The target was the divalent-cation tolerance protein CutA: MKLIVYCTCPDKGVAETIAEMLVERRLAACVNILPQVQSIYRWQGQIEHDDEILLLIKSDVAHFESLREAIMAQHPYDLPEIIGVPVAAGHPEYLTWITNELTKS

The starting design was a 75-residue minibinder: NRRRALAYYVLHTYPLGDGRLLLRASVIANLPGGEEVYEIDRVVDADDPEAVRRARLELWEASARLVAEIKAARQ

Structure prediction before any mutation:
Amino acid sequence: MKLIVYCTCPDKGVAETIAEMLVERRLAACVNILPQVQSIYRWQGQIEHDDEILLLIKSDVAHFESLREAIMAQHPYDLPEIIGVPVAAGHPEYLTWITNELTKS
Amino acid sequence: NRRRALAYYVLHTYPLGDGRLLLRASVIANLPGGEEVYEIDRVVDADDPEAVRRARLELWEASARLVAEIKAARQ
């Protein structure tokens, strides 16, 4: 099952280094780095507003735990956002390309 | 205001000017007494892409192990 994994980063430098590591280690086939997003959430009783960078990571269920652990080791947050969303439908040749990138040696 | 990780790592690559690369993994630990940094280095020939790839993978793996050890010791 293919996943889109969402991960927010504090800045572009962290986002780029995580994205490059994931692709090079074949934990992701592709990572989109989306410009600054505003994150609004409650933390320790207060509403926080942060400007962050969003990663859209193309991977699958089989690689998710390794991907999550790799991100955790490189992410400066204690509780980073790492959420997988199943791909319900996709262009078949693109989905095959994702499988091939994740399984090449 | 996000809480900082107890430990994490960053990998940088520096050309040495003689056709070699310095690959440096910096493992950052945010400890009660302050920040500590542990460095793991590899030097490889820039024109041997398989050696570069292996060195990066080894550094990522070694750094991730040290991050995990630091986190486990602080539980």

All structures and effects described here were computed, and none has been confirmed by experiment.

The first candidate, p.Ala5Lys/p.Glu36Arg, gave a large loss in predicted affinity. Binder Ala5, in the N-terminal loop, had rested against target Pro76 and Tyr77, its backbone hydrogen-bonded to that of Pro76, whereas binder Glu36, on the third strand, had no lasting contact. The candidate could not be placed reliably on the target. A long lysine may have crowded the backbone pairing, although the two replacements were not separated.

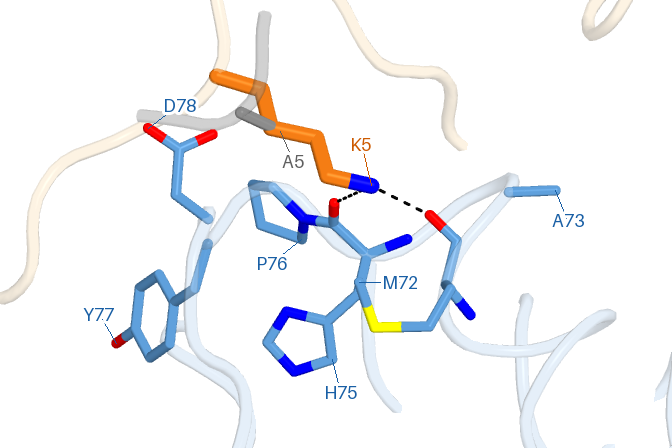
The p.Ala5Lys replacement beside target Met72, Ala73 and His75 to Asp78, with the old side chain gray, the new one orange and target residues blue. These views use one predicted model apiece and draw its polar contacts as dashes; the discussion ignores those that don't recur across predictions.

Had p.Val67Gln been adopted, the target would have been held far more weakly, by prediction. Val67, on the binder's helix, had only grazed target Ala73, yet glutamine there left no dependable binding mode. So slight a contact did not explain so large a loss.

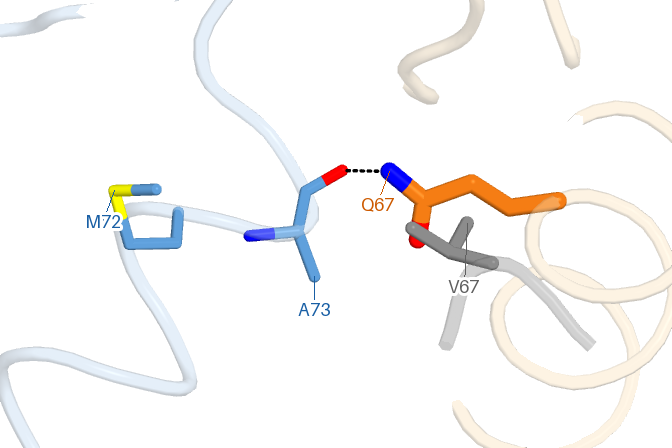
The p.Val67Gln replacement near target Met72 and Ala73.

With p.Arg4His/p.Arg56Phe, the modelled complex seemed far more loosely bound. In the binder, loop residue Arg4 had brushed target Pro76, Tyr77 and Asp78, and helix residue Arg56 had brushed target Glu24. Both replacements removed positive charge near an acidic side chain, which may have mattered, but the new arrangement was too uncertain to interpret.

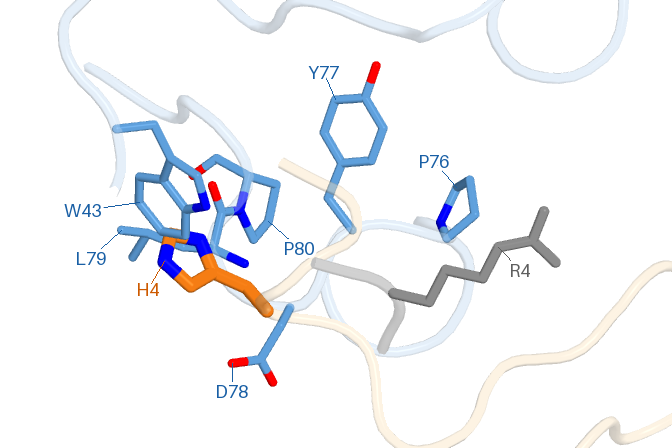
The p.Arg4His replacement, laid onto the earlier design's pose, with target Trp43 and Pro76 to Pro80.

Candidate p.Ala64Glu brought a gain in predicted affinity and became the running best. Alanine at this helix position had made only glancing contact with target Ala73, whereas glutamate reached target Arg25 and formed a salt bridge. The new charge pair plausibly outweighed the loss of a hydrogen bond between the backbone of binder Asn1 and target Asp50.

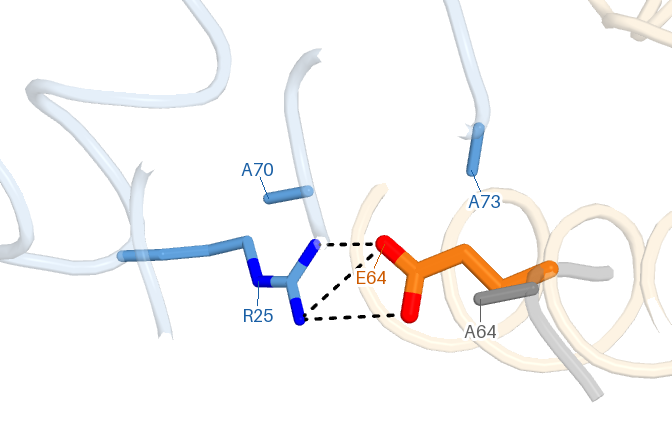
The p.Ala64Glu replacement with target Arg25, Ala70 and Ala73.

Adopting p.Trp60Tyr/p.Arg74Phe was predicted to tighten the hold on the target, and both helix replacements were carried forward. Like the tryptophan before it, binder Tyr60 lay against target Met21, Glu24 and Arg25, but it also hydrogen-bonded to Glu24. Binder Arg56 gained a salt bridge to the same glutamate, while binder Ala5 lost its packing against target Tyr77. Position 74 had no persistent contact in either form, so tyrosine, which combines a flat ring with a hydroxyl, was the likelier contributor, though it was not tested alone.

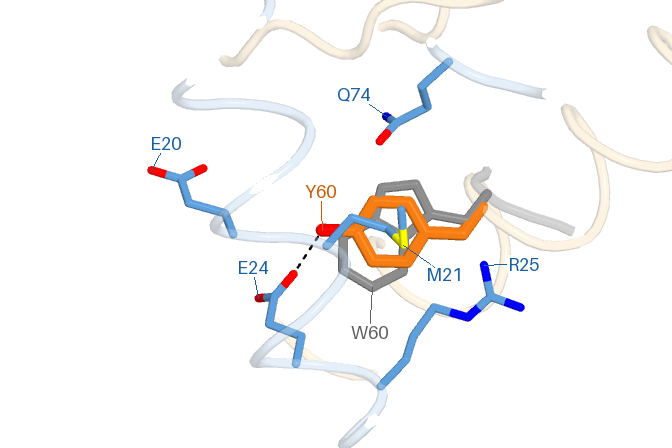
The p.Trp60Tyr replacement among target Glu20, Met21, Glu24, Arg25 and Gln74.

With p.Arg3Lys, the computed complex seemed about as tightly bound as the running best, which was retained. Binder Arg3 had leaned on target Trp43 and Asp78 and shared a main-chain hydrogen bond with Asp78. Lysine kept the interactions with Asp78 and gave up the tryptophan at no evident cost.

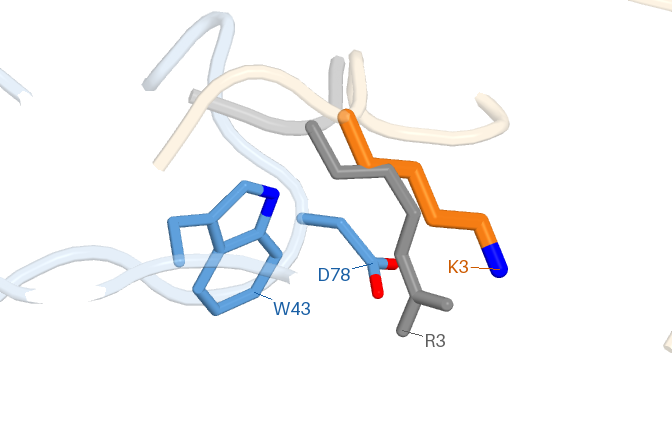
The p.Arg3Lys replacement with target Trp43 and Asp78.

Candidate p.Asn1Leu/p.Tyr9Phe suffered a large loss in predicted affinity. In the running best, binder Asn1 had hydrogen-bonded through its backbone to target Tyr41, Trp43 and Asp50, and had also packed against and hydrogen-bonded to target Glu48. Leucine merely lay against Tyr41. On the binder's first strand, Phe9 preserved tyrosine's packing and backbone pairing but lacked its hydrogen bond to target Gln74, and binder Glu64 drew away from target Ala73. Both replacements stripped out polar interactions, so either could have been responsible.

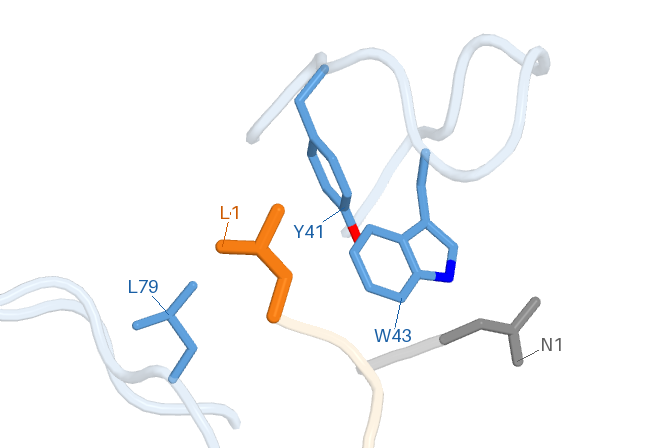
The p.Asn1Leu replacement, with the old binder laid onto the new pose, near target Tyr41, Trp43 and Leu79.

Had p.Arg3Asn been adopted, the predicted hold on the target would have been about the same, and arginine stayed. Asparagine still touched target Trp43 and kept the main-chain bond to target Asp78. Together with the lysine result, this suggested that the backbone at binder position 3 mattered more than its charge.

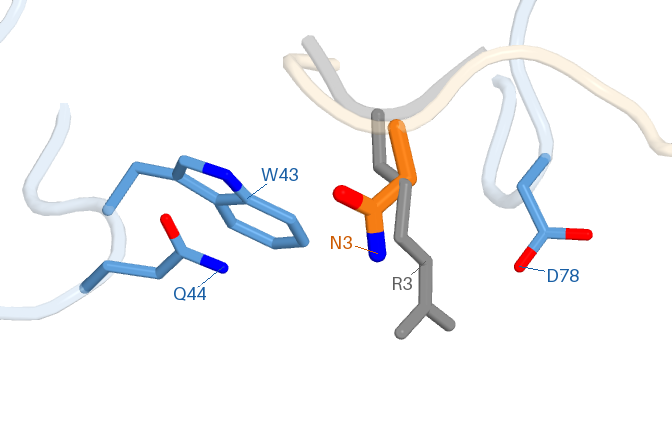
The p.Arg3Asn replacement with target Trp43, Gln44 and Asp78.

With p.Arg2Pro/p.Tyr60Phe, the modelled complex seemed much more loosely bound. Binder Arg2 had lain against target Tyr41 and Tyr77 and formed a salt bridge with Glu52. Proline touched Tyr41 and Trp43 but offered no charge, and the backbone of binder Asn1 lost its bonds to those aromatic residues. On the helix, Phe60 lost the hydrogen bond to target Glu24 and the contact with Arg25, and the bridge from binder Arg56 to Glu24 also broke. Both ends of the interface had suffered, leaving the blame undivided.

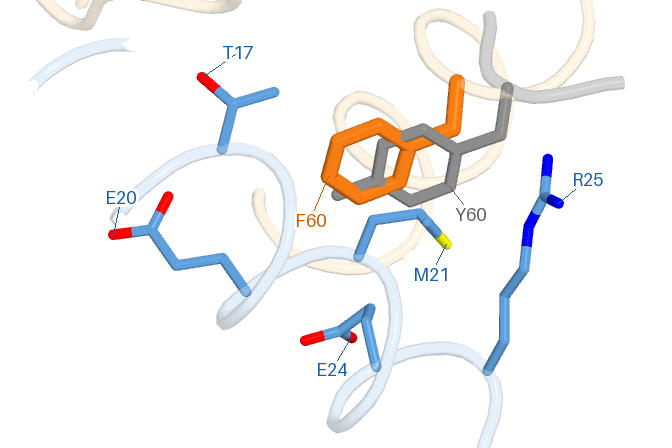
The p.Tyr60Phe replacement among target Thr17, Glu20, Met21, Glu24 and Arg25.

Candidate p.Tyr8Glu/p.Tyr60Ile showed a steep fall in predicted affinity. Binder Tyr8, on the first strand, had covered target Gln74, His75 and Pro76, while binder Tyr60 had covered target Met21, Glu24 and Arg25. No trustworthy complex emerged without them. Neither glutamate nor isoleucine offers the broad face of an aromatic ring, so lost packing at one or both sites was a reasonable inference.

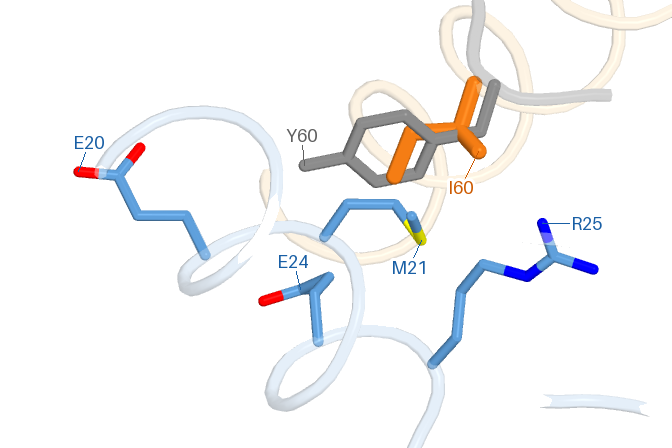
The p.Tyr60Ile replacement with target Glu20, Met21, Glu24 and Arg25.

Adopting p.Arg2Lys/p.Tyr9Phe was expected to weaken the hold on the target, and the running best stood. Binder Lys2 paired with target Asp50 instead of Glu52 and no longer lay against Tyr41 and Tyr77. Binder Phe9 kept only its packing with target Gln74, losing the backbone bond to Ala73. Positive charge alone apparently did not reproduce the contacts of arginine, whose flat guanidinium group suits aromatic neighbours, although the strand replacement may have shared in the loss.

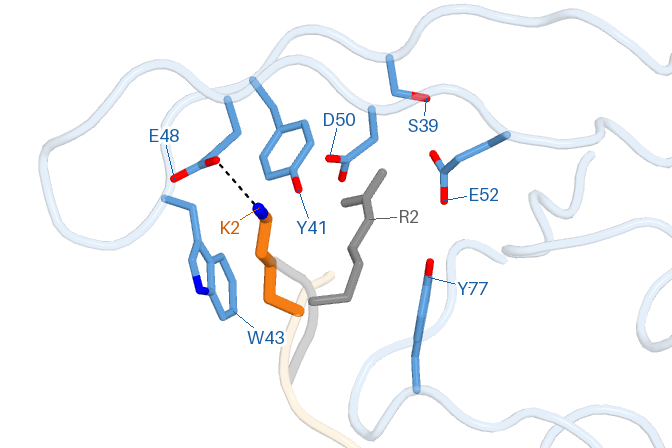
The p.Arg2Lys replacement among target Tyr41, Trp43, Glu48, Asp50, Glu52 and Tyr77.

With p.Val10Ala/p.Glu64Ala, the computed complex seemed more tightly bound, and this candidate became the running best. Binder Val10, on the first strand, had skimmed target Thr17, and alanine there made no stable contact. Returning position 64 to alanine removed the salt bridge to target Arg25 and left only a light touch on Ala73. The contacts did not explain the gain, but the once helpful bridge was evidently dispensable in this setting.

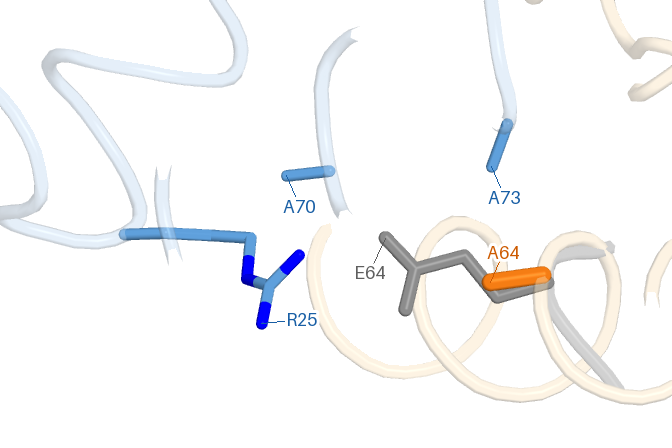
The p.Glu64Ala replacement with target Arg25, Ala70 and Ala73.

Candidate p.Tyr9Trp led to a loss in predicted affinity. Tryptophan kept the backbone bond to target Ala73 and the packing with Ala73 and Gln74, and it additionally reached Met21. Binder Val67 settled against target Ala73, but binder Asn1 lost its backbone bond to target Trp43. The larger ring may have shifted the binder at the expense of its N-terminal loop.

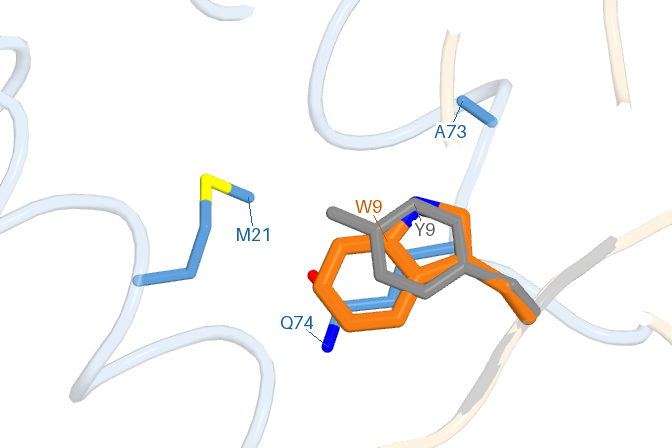
The p.Tyr9Trp replacement with target Met21, Ala73 and Gln74.

Had p.Asn1Ser/p.Val67Ile been adopted, the target would have been held more weakly, as modelled. Binder Ser1 kept the backbone bond to target Trp43 but lost asparagine's hydrogen bond and packing with Glu48, perhaps because it was too short. Binder Ile67 made fuller contact with target Ala73 than valine had, while binder Ala5 lost its packing against target Pro76.

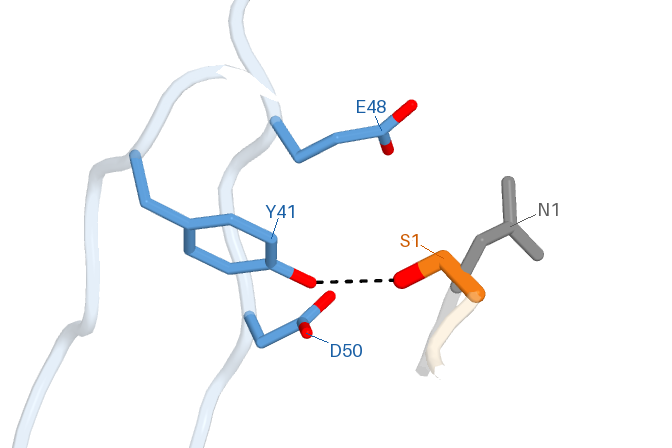
The p.Asn1Ser replacement with target Tyr41, Glu48 and Asp50.

With p.Arg2Val, the predicted complex seemed far more loosely bound. Valine touched target Tyr41 and Trp43 but gave up Tyr77 and the salt bridge with Glu52, and binder Ala5 again lost its packing against target Pro76. This replacement isolated position 2, and it supported the inference that this partly aromatic, partly acidic site called for arginine's combination of reach, flatness and charge.

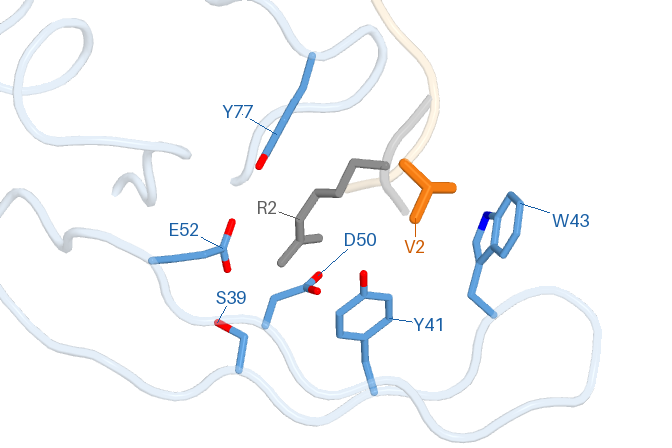
The p.Arg2Val replacement among target Ser39, Tyr41, Trp43, Asp50, Glu52 and Tyr77.

Candidate p.Asn1Ser/p.Tyr9Phe produced a drop in predicted affinity. Serine again failed to engage target Glu48. Binder Phe9 matched the contacts that tyrosine made with target Ala73 and Gln74 in the running best, and binder Ala5 regained target Tyr77. The missing Glu48 interaction was common to every candidate lacking Asn1, which made it a plausible cause, though none changed that residue alone.

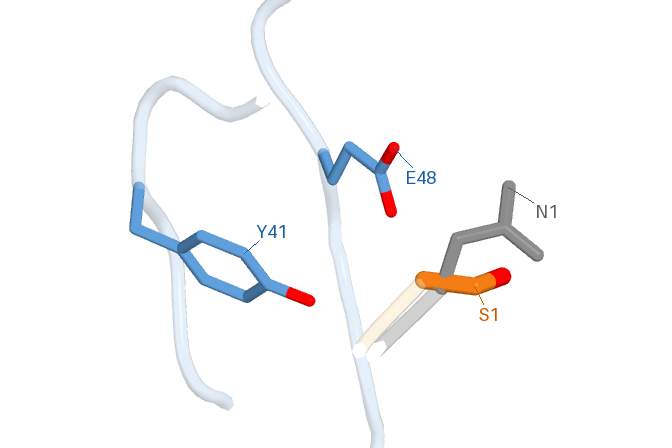
The p.Asn1Ser replacement with target Tyr41 and Glu48.

Adopting p.Arg3Leu/p.Arg4Phe was predicted to weaken the hold on the target greatly. Binder Arg3 had engaged target Trp43 and Asp78, with binder Arg4 at the fringe of target Pro76 to Asp78, and the hydrophobic pair yielded no credible binding geometry. Position 3 had tolerated polar substitutes, whereas both candidates lacking Arg4 fared badly. The loop may have needed polarity, or Arg4 in particular, near the acidic Asp78.

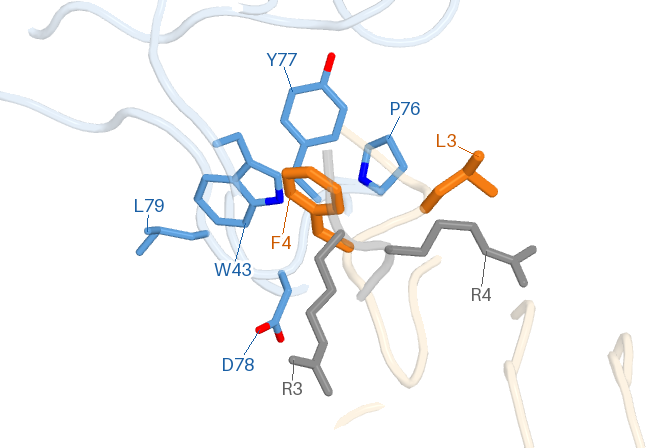
The p.Arg3Leu/p.Arg4Phe replacements, laid onto the earlier design's pose, with target Trp43 and Pro76 to Leu79.

With p.Leu57Glu/p.Tyr60Phe, the modelled complex seemed more loosely bound. On the binder's helix, Leu57 had grazed target Glu24 and Arg25, and glutamate made no lasting contact. Phe60 kept the ring's packing but could not hydrogen-bond to Glu24. Binder Arg56 lost a salt bridge to target Glu20, although binder Tyr9 gained a hydrogen bond to target Gln74. The missing hydroxyl, the added negative charge near an acidic patch, or both could have accounted for the loss.

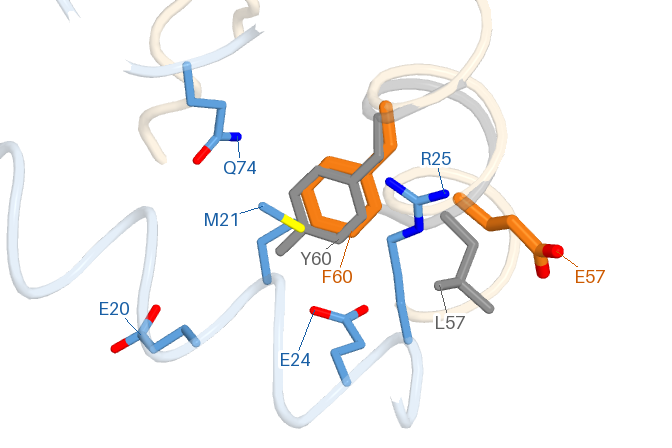
The p.Leu57Glu/p.Tyr60Phe replacements with target Glu20, Met21, Glu24, Arg25 and Gln74.

Candidate p.Glu35Gln/p.Val43Ile came out near parity in predicted affinity and was not carried forward. Both positions lay on the binder's third strand and had no persistent contact with the target before or after. Binder Asn1 lost its backbone bond to target Trp43 without evident penalty, so the loss of that bond alone was unlikely to explain the earlier tryptophan result.

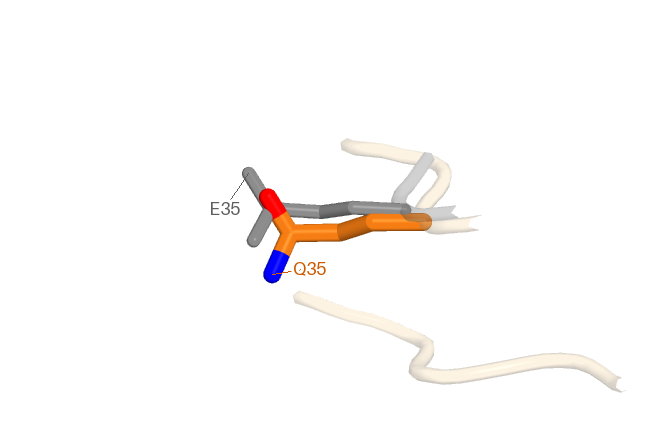
The p.Glu35Gln replacement, with no target residue close enough to be drawn.

The best design overall was the one reached with p.Val10Ala/p.Glu64Ala. It differed from the start by p.Val10Ala/p.Trp60Tyr/p.Arg74Phe and was predicted to bind far better, through a confidently modelled interface.

Its sequence was: NRRRALAYYALHTYPLGDGRLLLRASVIANLPGGEEVYEIDRVVDADDPEAVRRARLELYEASARLVAEIKAAFQ

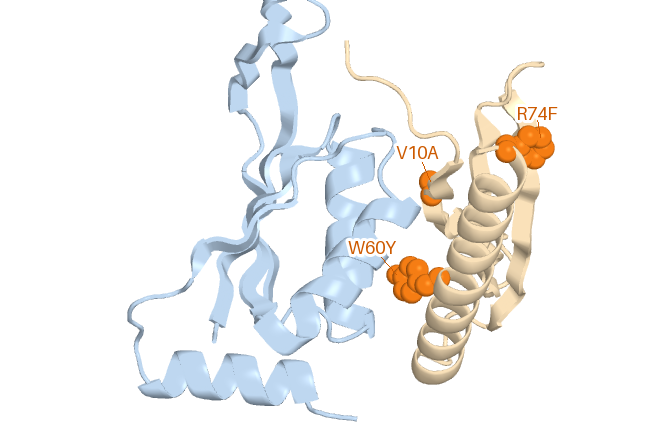
The whole final complex, with the target pale blue, the binder pale orange and the side chains that differ from the start as orange spheres.

Against CutA, the predictions favored a binder that engaged the target with a loop, a strand and a helix. In the loop, the clearest preference was for arginine at position 2, lying against target Tyr41 and Tyr77 and paired with Glu52. Asparagine appeared to suit position 1, where it reached target Glu48. Position 3 accepted arginine, lysine or asparagine, each keeping the backbone bond to target Asp78, and a small alanine at position 5 accommodated backbone pairing with target Pro76.

On the strand, the favored residues were tyrosines at positions 8 and 9, spread over target Ala73 to Pro76. On the helix, they were tyrosine at 60, with its ring against target Met21, Glu24 and Arg25 and a hydrogen bond to Glu24, and arginine at 56, facing target Glu20 and Glu24. A salt bridge from position 64 was optional, and the alanine at 10 and phenylalanine at 74 accompanied gains without a visible interface role.

The predictions argued directly against valine at binder position 2, tryptophan at 9 and glutamine at 67. Less directly, from paired replacements, they argued against removing the binder's Asn1, Arg4 or Arg56, placing lysine at 5, or giving up the tyrosine at 8, 9 or 60. Added hydrophobic contact did not bring a predicted gain when the loop's polar contacts were lost along with it.